# A nanobody against a Rhodococcus flavin reductase family protein

An arginine ends the target chain, offering a positive charge beside a largely nonpolar surface of strands and loops. The target is a flavin reductase family protein from Rhodococcus, and the binder is a nanobody. All structures and outcomes here are computed, and no experiment backs them.

Target sequence: MAAWATGCAVITAEHAGEKVAMVCNSFNAVSLDPLLVSWCAARTSSSIEAWSEVTSWAVHILAEDQQALVEKFSRKGADKFADIDTFTGTNGAPLLDGCSVVLECDTWRRYDGGDHIILVGEVNTLTVNSRKSLVQADGQFLSR

Starting nanobody: EVQLVESGGGLVQAGGSLRLSCVASGIPVSQMYLAWYRQPPGNERDWVATILAKHIVYADSVKGRFTVSRDNAKNTLYLQMNSLEPEDTATYYCWDRFRDIWGQGTLVTVSS

The two are predicted to dock like this:
């Protein structure tokens, strides 16, 4: 099974009229036919209700110059999307501009992962930009 | 060992066509996240097209002129380039994003 080398992914969705986001380091490929990806949402997330219910969401592999978004979306509380322009994806998820790769996903399944919910999604839209990806290795940010 | 080897480059006049091949070895091309990149002389590599599973996406500068296809039996990724312009002159590379493996490149020169 192919492994996806990622360091820094940001997951976005819209729930109950509000935009939600989560930084994850658990993003992985699950299947190539159908194209399925997975990530884990911590049950301590302030947006766990959204992650428990959303049917559409987007995965953003950040570009090399987007390190600041990791900090912004890692903070708890207040509007994470303040001063961030978004646009609406084909599946309704809010999209971030300028990322290396964007995967728009529909929820395939959720699984109990203990202190996390495992979300699996089917990729319906792939967007690629001519940008090097932000990768985190050994506690340092790199580009790829 | 996984390897990618490009071929099919050459000199062509503007308006002409070429088909590039990227032959994979070591693992089936159907299990790869493959992209075409190109590097114009004196410039950085630019993304051209990507194929992942059934998804194929193109850079705006090549949409409608270039077509990606995959032949699993020959373990080969193709880039069909039509209506070539001098701006398409570059060394073309295939890349497997999952394994971060590049081919050696094949030079395409488009003359006016």
């Amino acid at each position: 099974m192919a492994a996806w080398a990622t360091g820094c992914a940001v997951i976005t969705a819209e729930h109950a009229g509000e935009k939600v986001a989560m930084v994850c380091n658990s993003f992985n490929a699950v299947s190539l036919d159908p194209l399925l990806v997975s990530w884990c949402a911590a049950r301590t997330s302030s947006s766990i209700e959204a992650w428990s219910e959303v049917t559409s969401w987007a995965v953003h592999i950040l570009a090399e110059d987007q390190q600041a978004l990791v900090e912004k979306f890692s903070r708890k509380g207040a509007d994470k999307f303040a001063d961030i322009d978004t646009f609406t994806g084909t599946n309704g998820a809010p999209l971030l501009d300028g990322c290396s790769v964007v995967l728009e996903c529909d929820t395939w399944r959720r699984y109990d992962g203990g202190d996390h919910i495992i979300l699996v999604g089917e990729v319906n839209t792939l967007t690629v930009n001519s940008r090097k990806s932000l990768v985190q290795a050994d506690g340092q940010f790199l580009s790829r | 060992e996984v390897q990618l080897v490009e071929s099919g480059g050459g000199l062509v006049q503007a308006g002409g066509s070429l088909r590039l091949s990227c032959v994979a070895s070591g693992i089936p091309v159907s299990q790869m996240y493959l992209a075409w990149y190109r590097q114009p002389p004196g410039n950085e590599r630019d993304w051209v097209a990507t194929i992942l599973a059934k998804h194929i996406v193109y850079a705006d500068s090549v949409k409608g002129r270039f077509t990606v296809s995959r032949d699993n039996a020959k373990n080969t990724l193709y880039l069909q380039m039509n209506s070539l312009e001098p701006e398409d002159t570059a060394t073309y590379y295939c890349w497997d994003r999952f394994r971060d493996i590049w081919g050696q490149g094949t030079l395409v020169t488009v003359s006016s």

Numbering is sequential along each chain, with no antibody scheme. At the start, the binder's CDR2 lies across target Leu32, Leu35 and the strand from Val123 to Val128. CDR1 touches target Trp4, and CDR3 reaches Ser133 and Arg144. Every replacement is in the binder, and each mutant is compared with the baseline, the best design so far.

## Phe98→Leu/Asp100→Ser

By the model's reckoning, Phe98→Leu/Asp100→Ser gives a far weaker binder. In the baseline's CDR3, Phe98 rests against target Ala2, Trp4 and Leu32, and Asp100 forms a salt bridge with target Arg144. The mutant gives up both ring and charge and has no reliable pose. Either loss could be responsible.

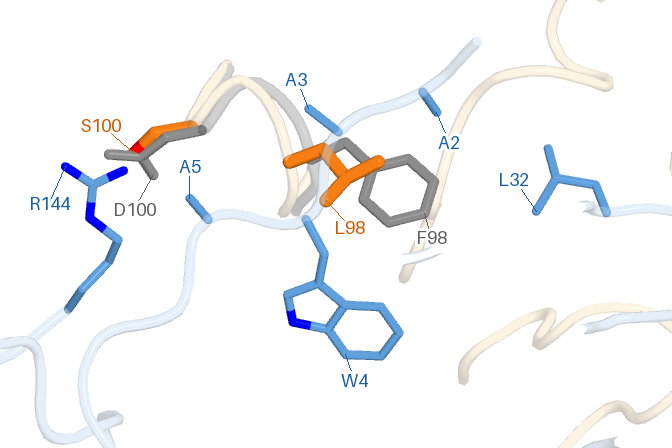
Phe98→Leu/Asp100→Ser laid onto the baseline pose near target Trp4, Leu32 and Arg144, with old side chains gray, new ones orange and target residues blue. Each close-up shows one of several predicted models, with close polar atoms joined by dashes; the text goes by what most predictions agree on, which may be fewer bonds.

## His55→Phe

Carrying His55→Phe, the modelled complex appears more stable. The CDR2 histidine hydrogen-bonds to the backbone of target Val123 and touches Asn124 and Leu126. Phenylalanine loses the bond but keeps those neighbours and adds target Leu35 and Thr125, suggesting that nonpolar coverage is worth more here. This mutant becomes the baseline.

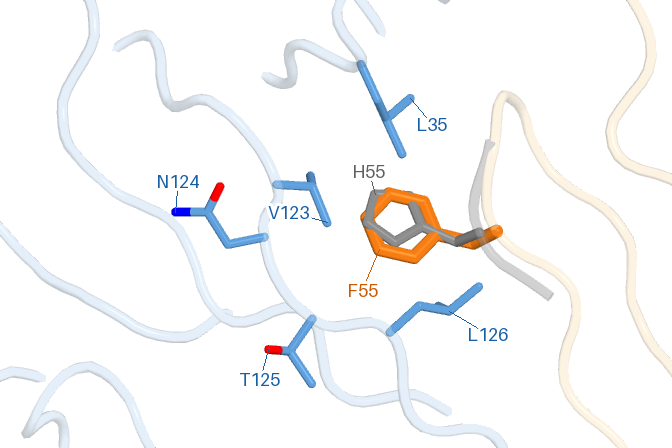
His55→Phe beside target Leu35 and Val123 through Leu126.

## Tyr33→Val/Leu52→Val

With Tyr33→Val/Leu52→Val, the binder is predicted to hold the target much less firmly. Tyr33 in CDR1 and Leu52 in CDR2 both touch target Trp4, and Leu52 also meets Leu35 and Leu126. The valines may be too short to fill that space, and no dependable pose emerges.

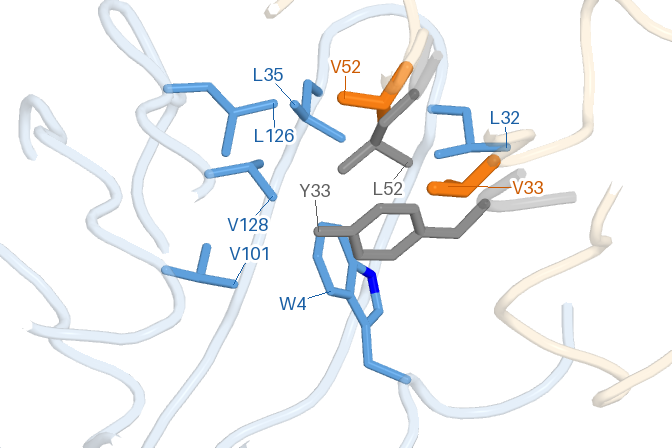
Tyr33→Val/Leu52→Val near target Trp4, Leu35 and Leu126.

## Tyr33→Arg/Arg99→Val

For Tyr33→Arg/Arg99→Val, the prediction is far looser binding, without a trustworthy pose. Arg99 in CDR3 only grazes target Met1 and Ala2. Putting a charge where Tyr33 meets target Trp4 therefore seems the likelier problem, although the two replacements are not separated.

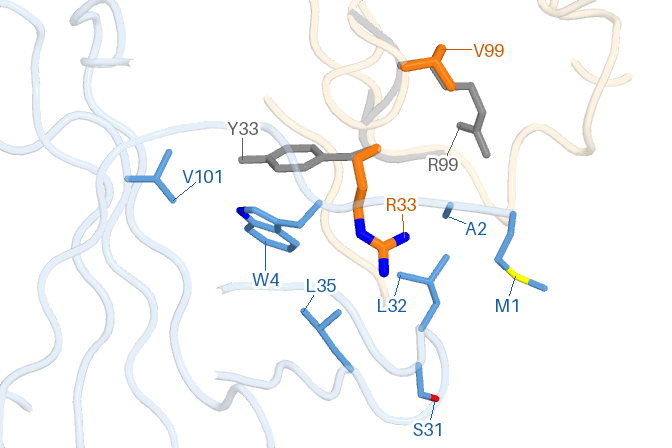
Tyr33→Arg/Arg99→Val laid onto the baseline pose near target Met1, Ala2 and Trp4.

## Phe55→Trp

With Phe55→Trp, predicted engagement of the target wanes sharply. Phenylalanine fits between target Leu35 and the Val123 to Leu126 stretch, whereas the tryptophan mutant cannot be placed with confidence. The larger double ring may not fit.

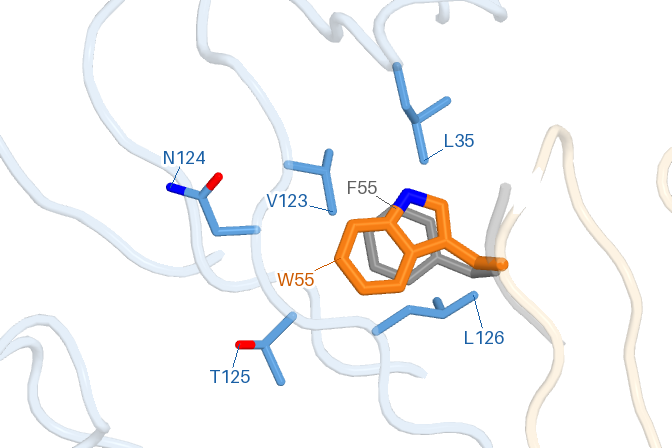
Phe55→Trp beside target Leu35 and Val123 through Leu126.

## Tyr33→Phe/Leu52→Trp

Engineered into the baseline, Tyr33→Phe/Leu52→Trp tightens predicted binding. Both positions leave target Trp4. Trp52 keeps target Leu35 and reaches Val37 and Leu103, while Phe33 just brushes Leu126. Binder Phe98 loses target Leu32. The indole plausibly fills a hydrophobic patch better than leucine, but credit belongs to the pair, which enters the baseline.

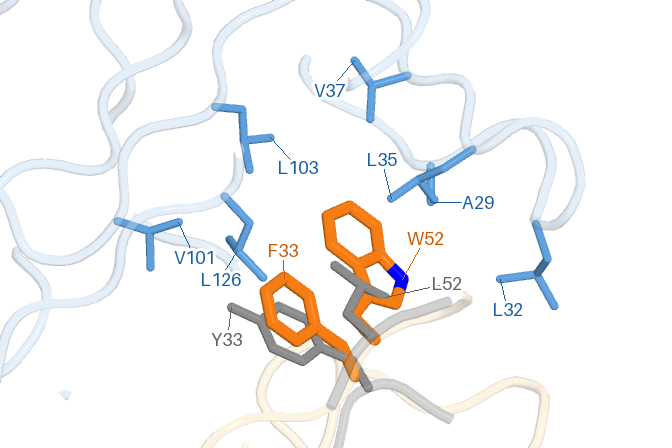
Tyr33→Phe/Leu52→Trp among target Leu35, Val37, Leu103 and Leu126.

## Ala53→Ser/Asp100→Leu

The model rates Ala53→Ser/Asp100→Leu a weaker binder. Ser53 keeps alanine's contacts with target Leu32 and Leu35 and adds a hydrogen bond to the Leu32 backbone. Leu100 trades the salt bridge for packing against target Ala5, Val135 and Arg144. The cost could be the lost charge pair or a hydroxyl among leucines.

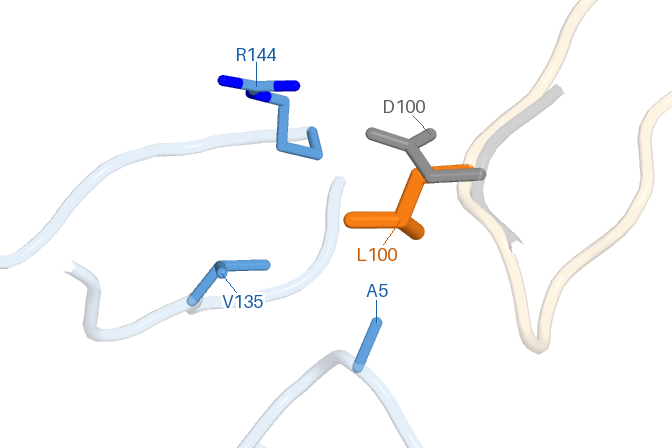
Asp100→Leu near target Ala5, Val135 and Arg144.

## Ala53→Pro/Phe55→Tyr

Carrying Ala53→Pro/Phe55→Tyr, the computed complex appears far less stable, and its pose is uncertain. Both original residues lie against target Leu35. Proline may distort CDR2, or tyrosine's hydroxyl may lack room along the target strand.

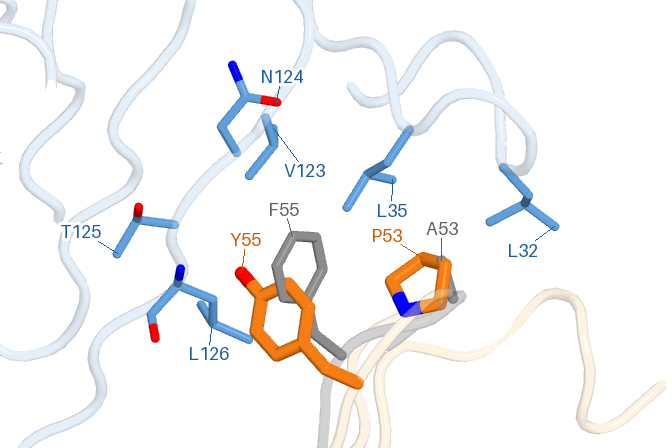
Ala53→Pro/Phe55→Tyr laid onto the baseline pose near target Leu32, Leu35 and Leu126.

## Phe98→Glu/Asp100→Asn

With Phe98→Glu/Asp100→Asn, the binder is expected to hold less firmly. Phe98 packs against target Ala29, but glutamate merely skims it and Ala3 through Ala5. Asn100 loses the salt bridge and finds no steady partner. The pose shifts, and binder Trp52 exchanges target Val37 for Trp4. CDR3 seems to lose its footing.

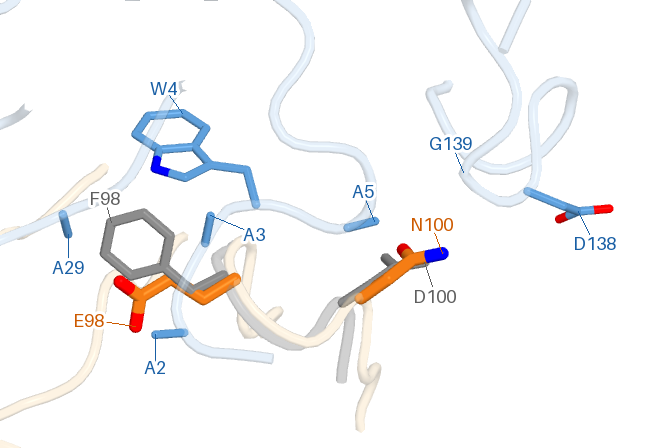
Phe98→Glu/Asp100→Asn near target Ala3, Trp4, Ala5 and Ala29.

## Trp52→Met/Phe55→His

For Trp52→Met/Phe55→His, the forecast is much looser binding, with no credible pose. The baseline's two rings share target Leu35 and extend to Val37, Leu103 and Leu126. Slimmer methionine and more polar histidine probably cover this surface less well.

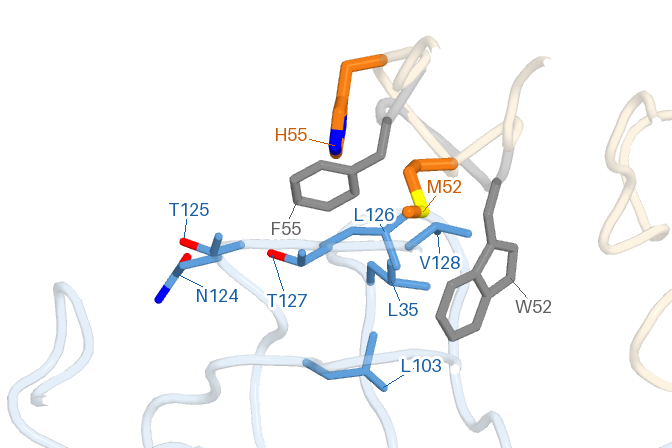
Trp52→Met/Phe55→His laid onto the baseline pose near target Leu35, Leu103 and Leu126.

## Gln31→Met

With Gln31→Met, modelled engagement declines. Both side chains at this CDR1 position rest on target Leu32, so the contacts do not explain the difference.

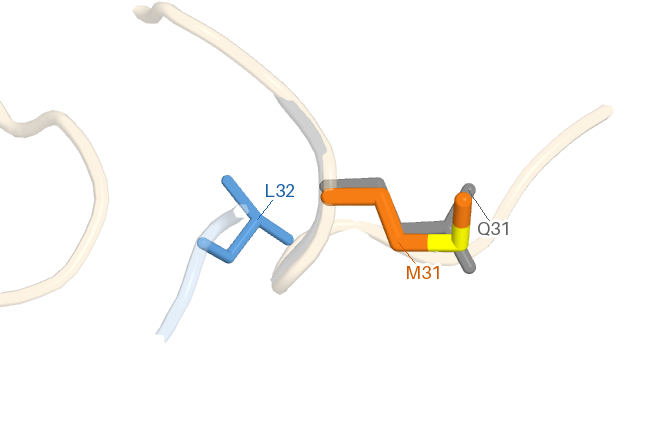
Gln31→Met beside target Leu32.

## Thr50→Trp

Introducing Thr50→Trp greatly loosens predicted binding and leaves no convincing pose. Threonine in CDR2 sits against target Val128, probably with too little clearance for an indole.

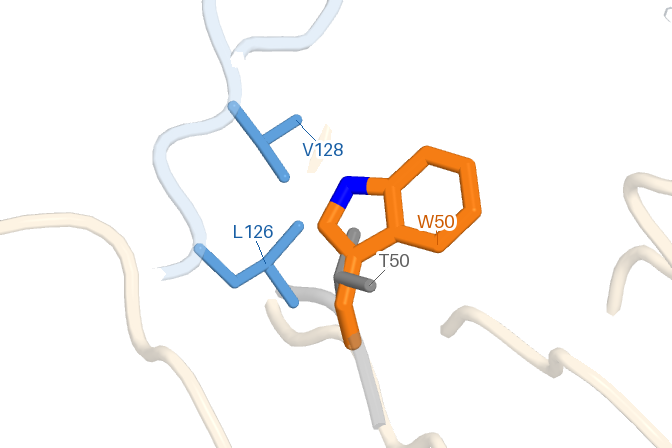
Thr50→Trp near target Leu126 and Val128.

## Phe33→Leu/Phe55→Met

By the model's estimate, Phe33→Leu/Phe55→Met is a much weaker binder. Position 33 swaps a faint contact with target Leu126 for one with Trp4. Met55 keeps most of the ring's neighbours but misses target Val123. Binder Val57 gains target Leu126, yet it and Thr50 both lose Val128. Flexible chains may seat the loops less well than flat rings.

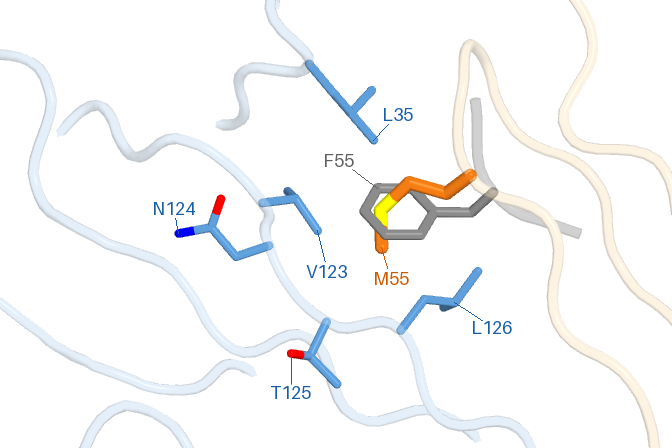
Phe55→Met beside target Leu35 and Val123 through Leu126.

## Val57→Leu/Arg99→Met

Carrying Val57→Leu/Arg99→Met, the predicted complex appears less stable. Leu57 adds target Leu126 to valine's Val128 contact, while Met99 only skims the N-terminal alanines, where arginine packs against Ala2. The pose moves. Binder Phe33 and Trp52 gain target Leu126, and Lys54 bonds to the Val123 backbone. However, binder Trp47 and Arg97 lose their hydrogen bonds to target Ser130 and Ser133, which may outweigh those gains.

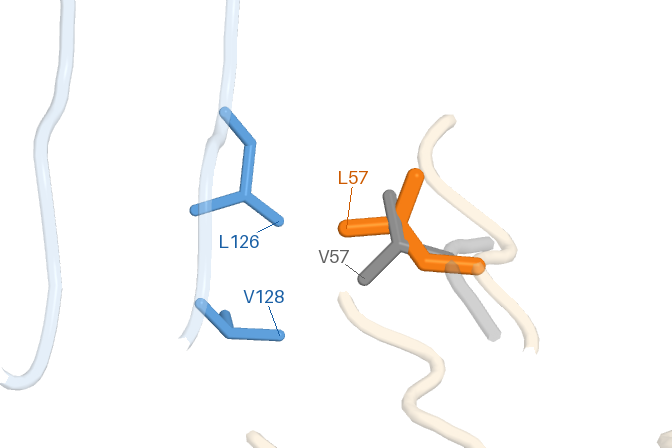
Val57→Leu beside target Leu126 and Val128.

## Arg97→Tyr/Asp100→Leu

With Arg97→Tyr/Asp100→Leu, the binder is predicted to hold more firmly. Tyr97 keeps target Val101 but drops arginine's hydrogen bonds to target Ser100 and Ser133. Leu100 leaves target Arg144 for Ala5, Thr6, Gly7 and Val135. Binder Phe33 now packs against target Val101 and Leu126, and framework Tyr37 bonds to the target's Arg131 backbone.

The salt bridge is evidently dispensable in this combination. Leu100 fares worse when paired with Ser53, so its value cannot be judged apart from its partner. Both replacements join the baseline.

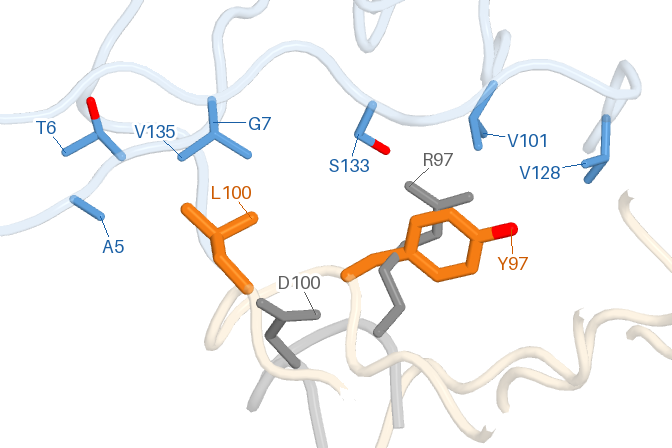
Arg97→Tyr/Asp100→Leu near target Ala5, Thr6, Gly7, Val101 and Val135.

## Phe33→Glu/Leu100→Thr

For Phe33→Glu/Leu100→Thr, the computed binding is far looser. Glu33 leaves target Val101 and Leu126 and scarcely reaches Leu32. Thr100 keeps target Thr6 and Val135 and makes a backbone hydrogen bond with Arg144, but loses Ala5 and Gly7. Binder Trp52 trades target Val37 for Phe27, Ile61 and Val101, and Phe55 loses Val123. A charge beside the hydrophobic centre may unsettle it.

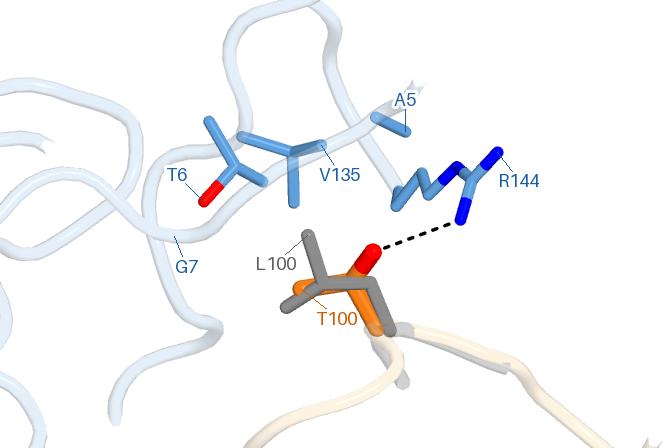
Leu100→Thr near target Thr6, Val135 and Arg144.

## Phe55→Asp

With Phe55→Asp, predicted engagement falls steeply. Aspartate makes only glancing contact with target Leu35 and Leu126, and binder Trp52 and Val57 both lose Leu126. A short, charged side chain apparently cannot replace the ring or support the packing around it.

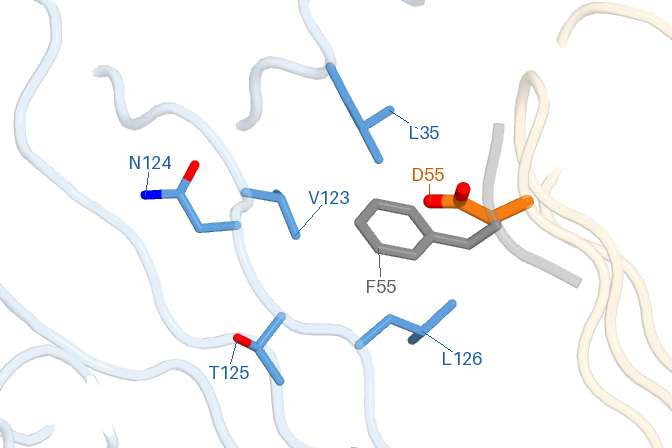
Phe55→Asp beside target Leu35 and Val123 through Leu126.

## The resulting design

The best design carries Tyr33→Phe/Leu52→Trp/His55→Phe/Arg97→Tyr/Asp100→Leu. It is predicted to bind far better than the starting nanobody, with a confidently modelled interface.

Final sequence: EVQLVESGGGLVQAGGSLRLSCVASGIPVSQMFLAWYRQPPGNERDWVATIWAKFIVYADSVKGRFTVSRDNAKNTLYLQMNSLEPEDTATYYCWDYFRLIWGQGTLVTVSS

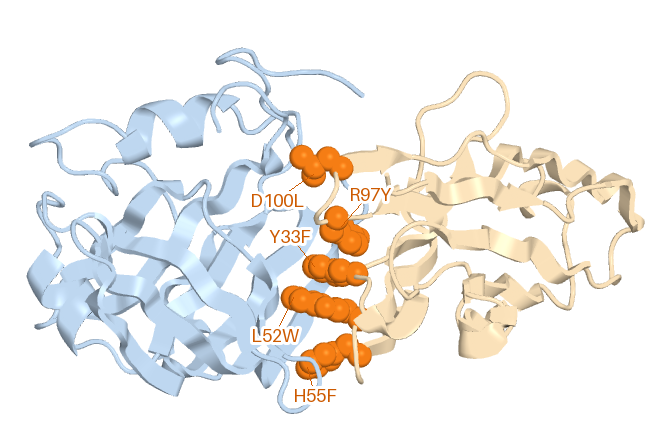
The whole final complex, with the target pale blue, the binder pale orange and side chains that differ from the start as orange spheres.

## What this target wants

The predictions favor aromatic side chains over the target's hydrophobic centre. Binder Trp52 covers Leu35, Val37, Leu103 and Leu126, Phe33 meets Val101 and Leu126, and Phe55 lies along the Val123 strand. Position 55 has the clearest evidence, since phenylalanine beats histidine, tryptophan and aspartate in single replacements.

In CDR3, the favored combination is Tyr97 on target Val101, Phe98 on Phe27 through Ala29, and Leu100 on Ala5 through Gly7 and Val135. The framework contributes hydrogen bonds from binder Tyr37 and Trp47 to target Arg131 and Ser130. Binder Glu44 sits near the like charge of target Glu64, an untested feature.

The predictions also favor keeping binder Gln31 and compact residues at 50, 53 and 57. They argue against bulk at 50, excess size or charge at 55, and charge at 33 or 98. The evidence at 33, 53, 57 and 98 comes only from paired replacements and is less certain.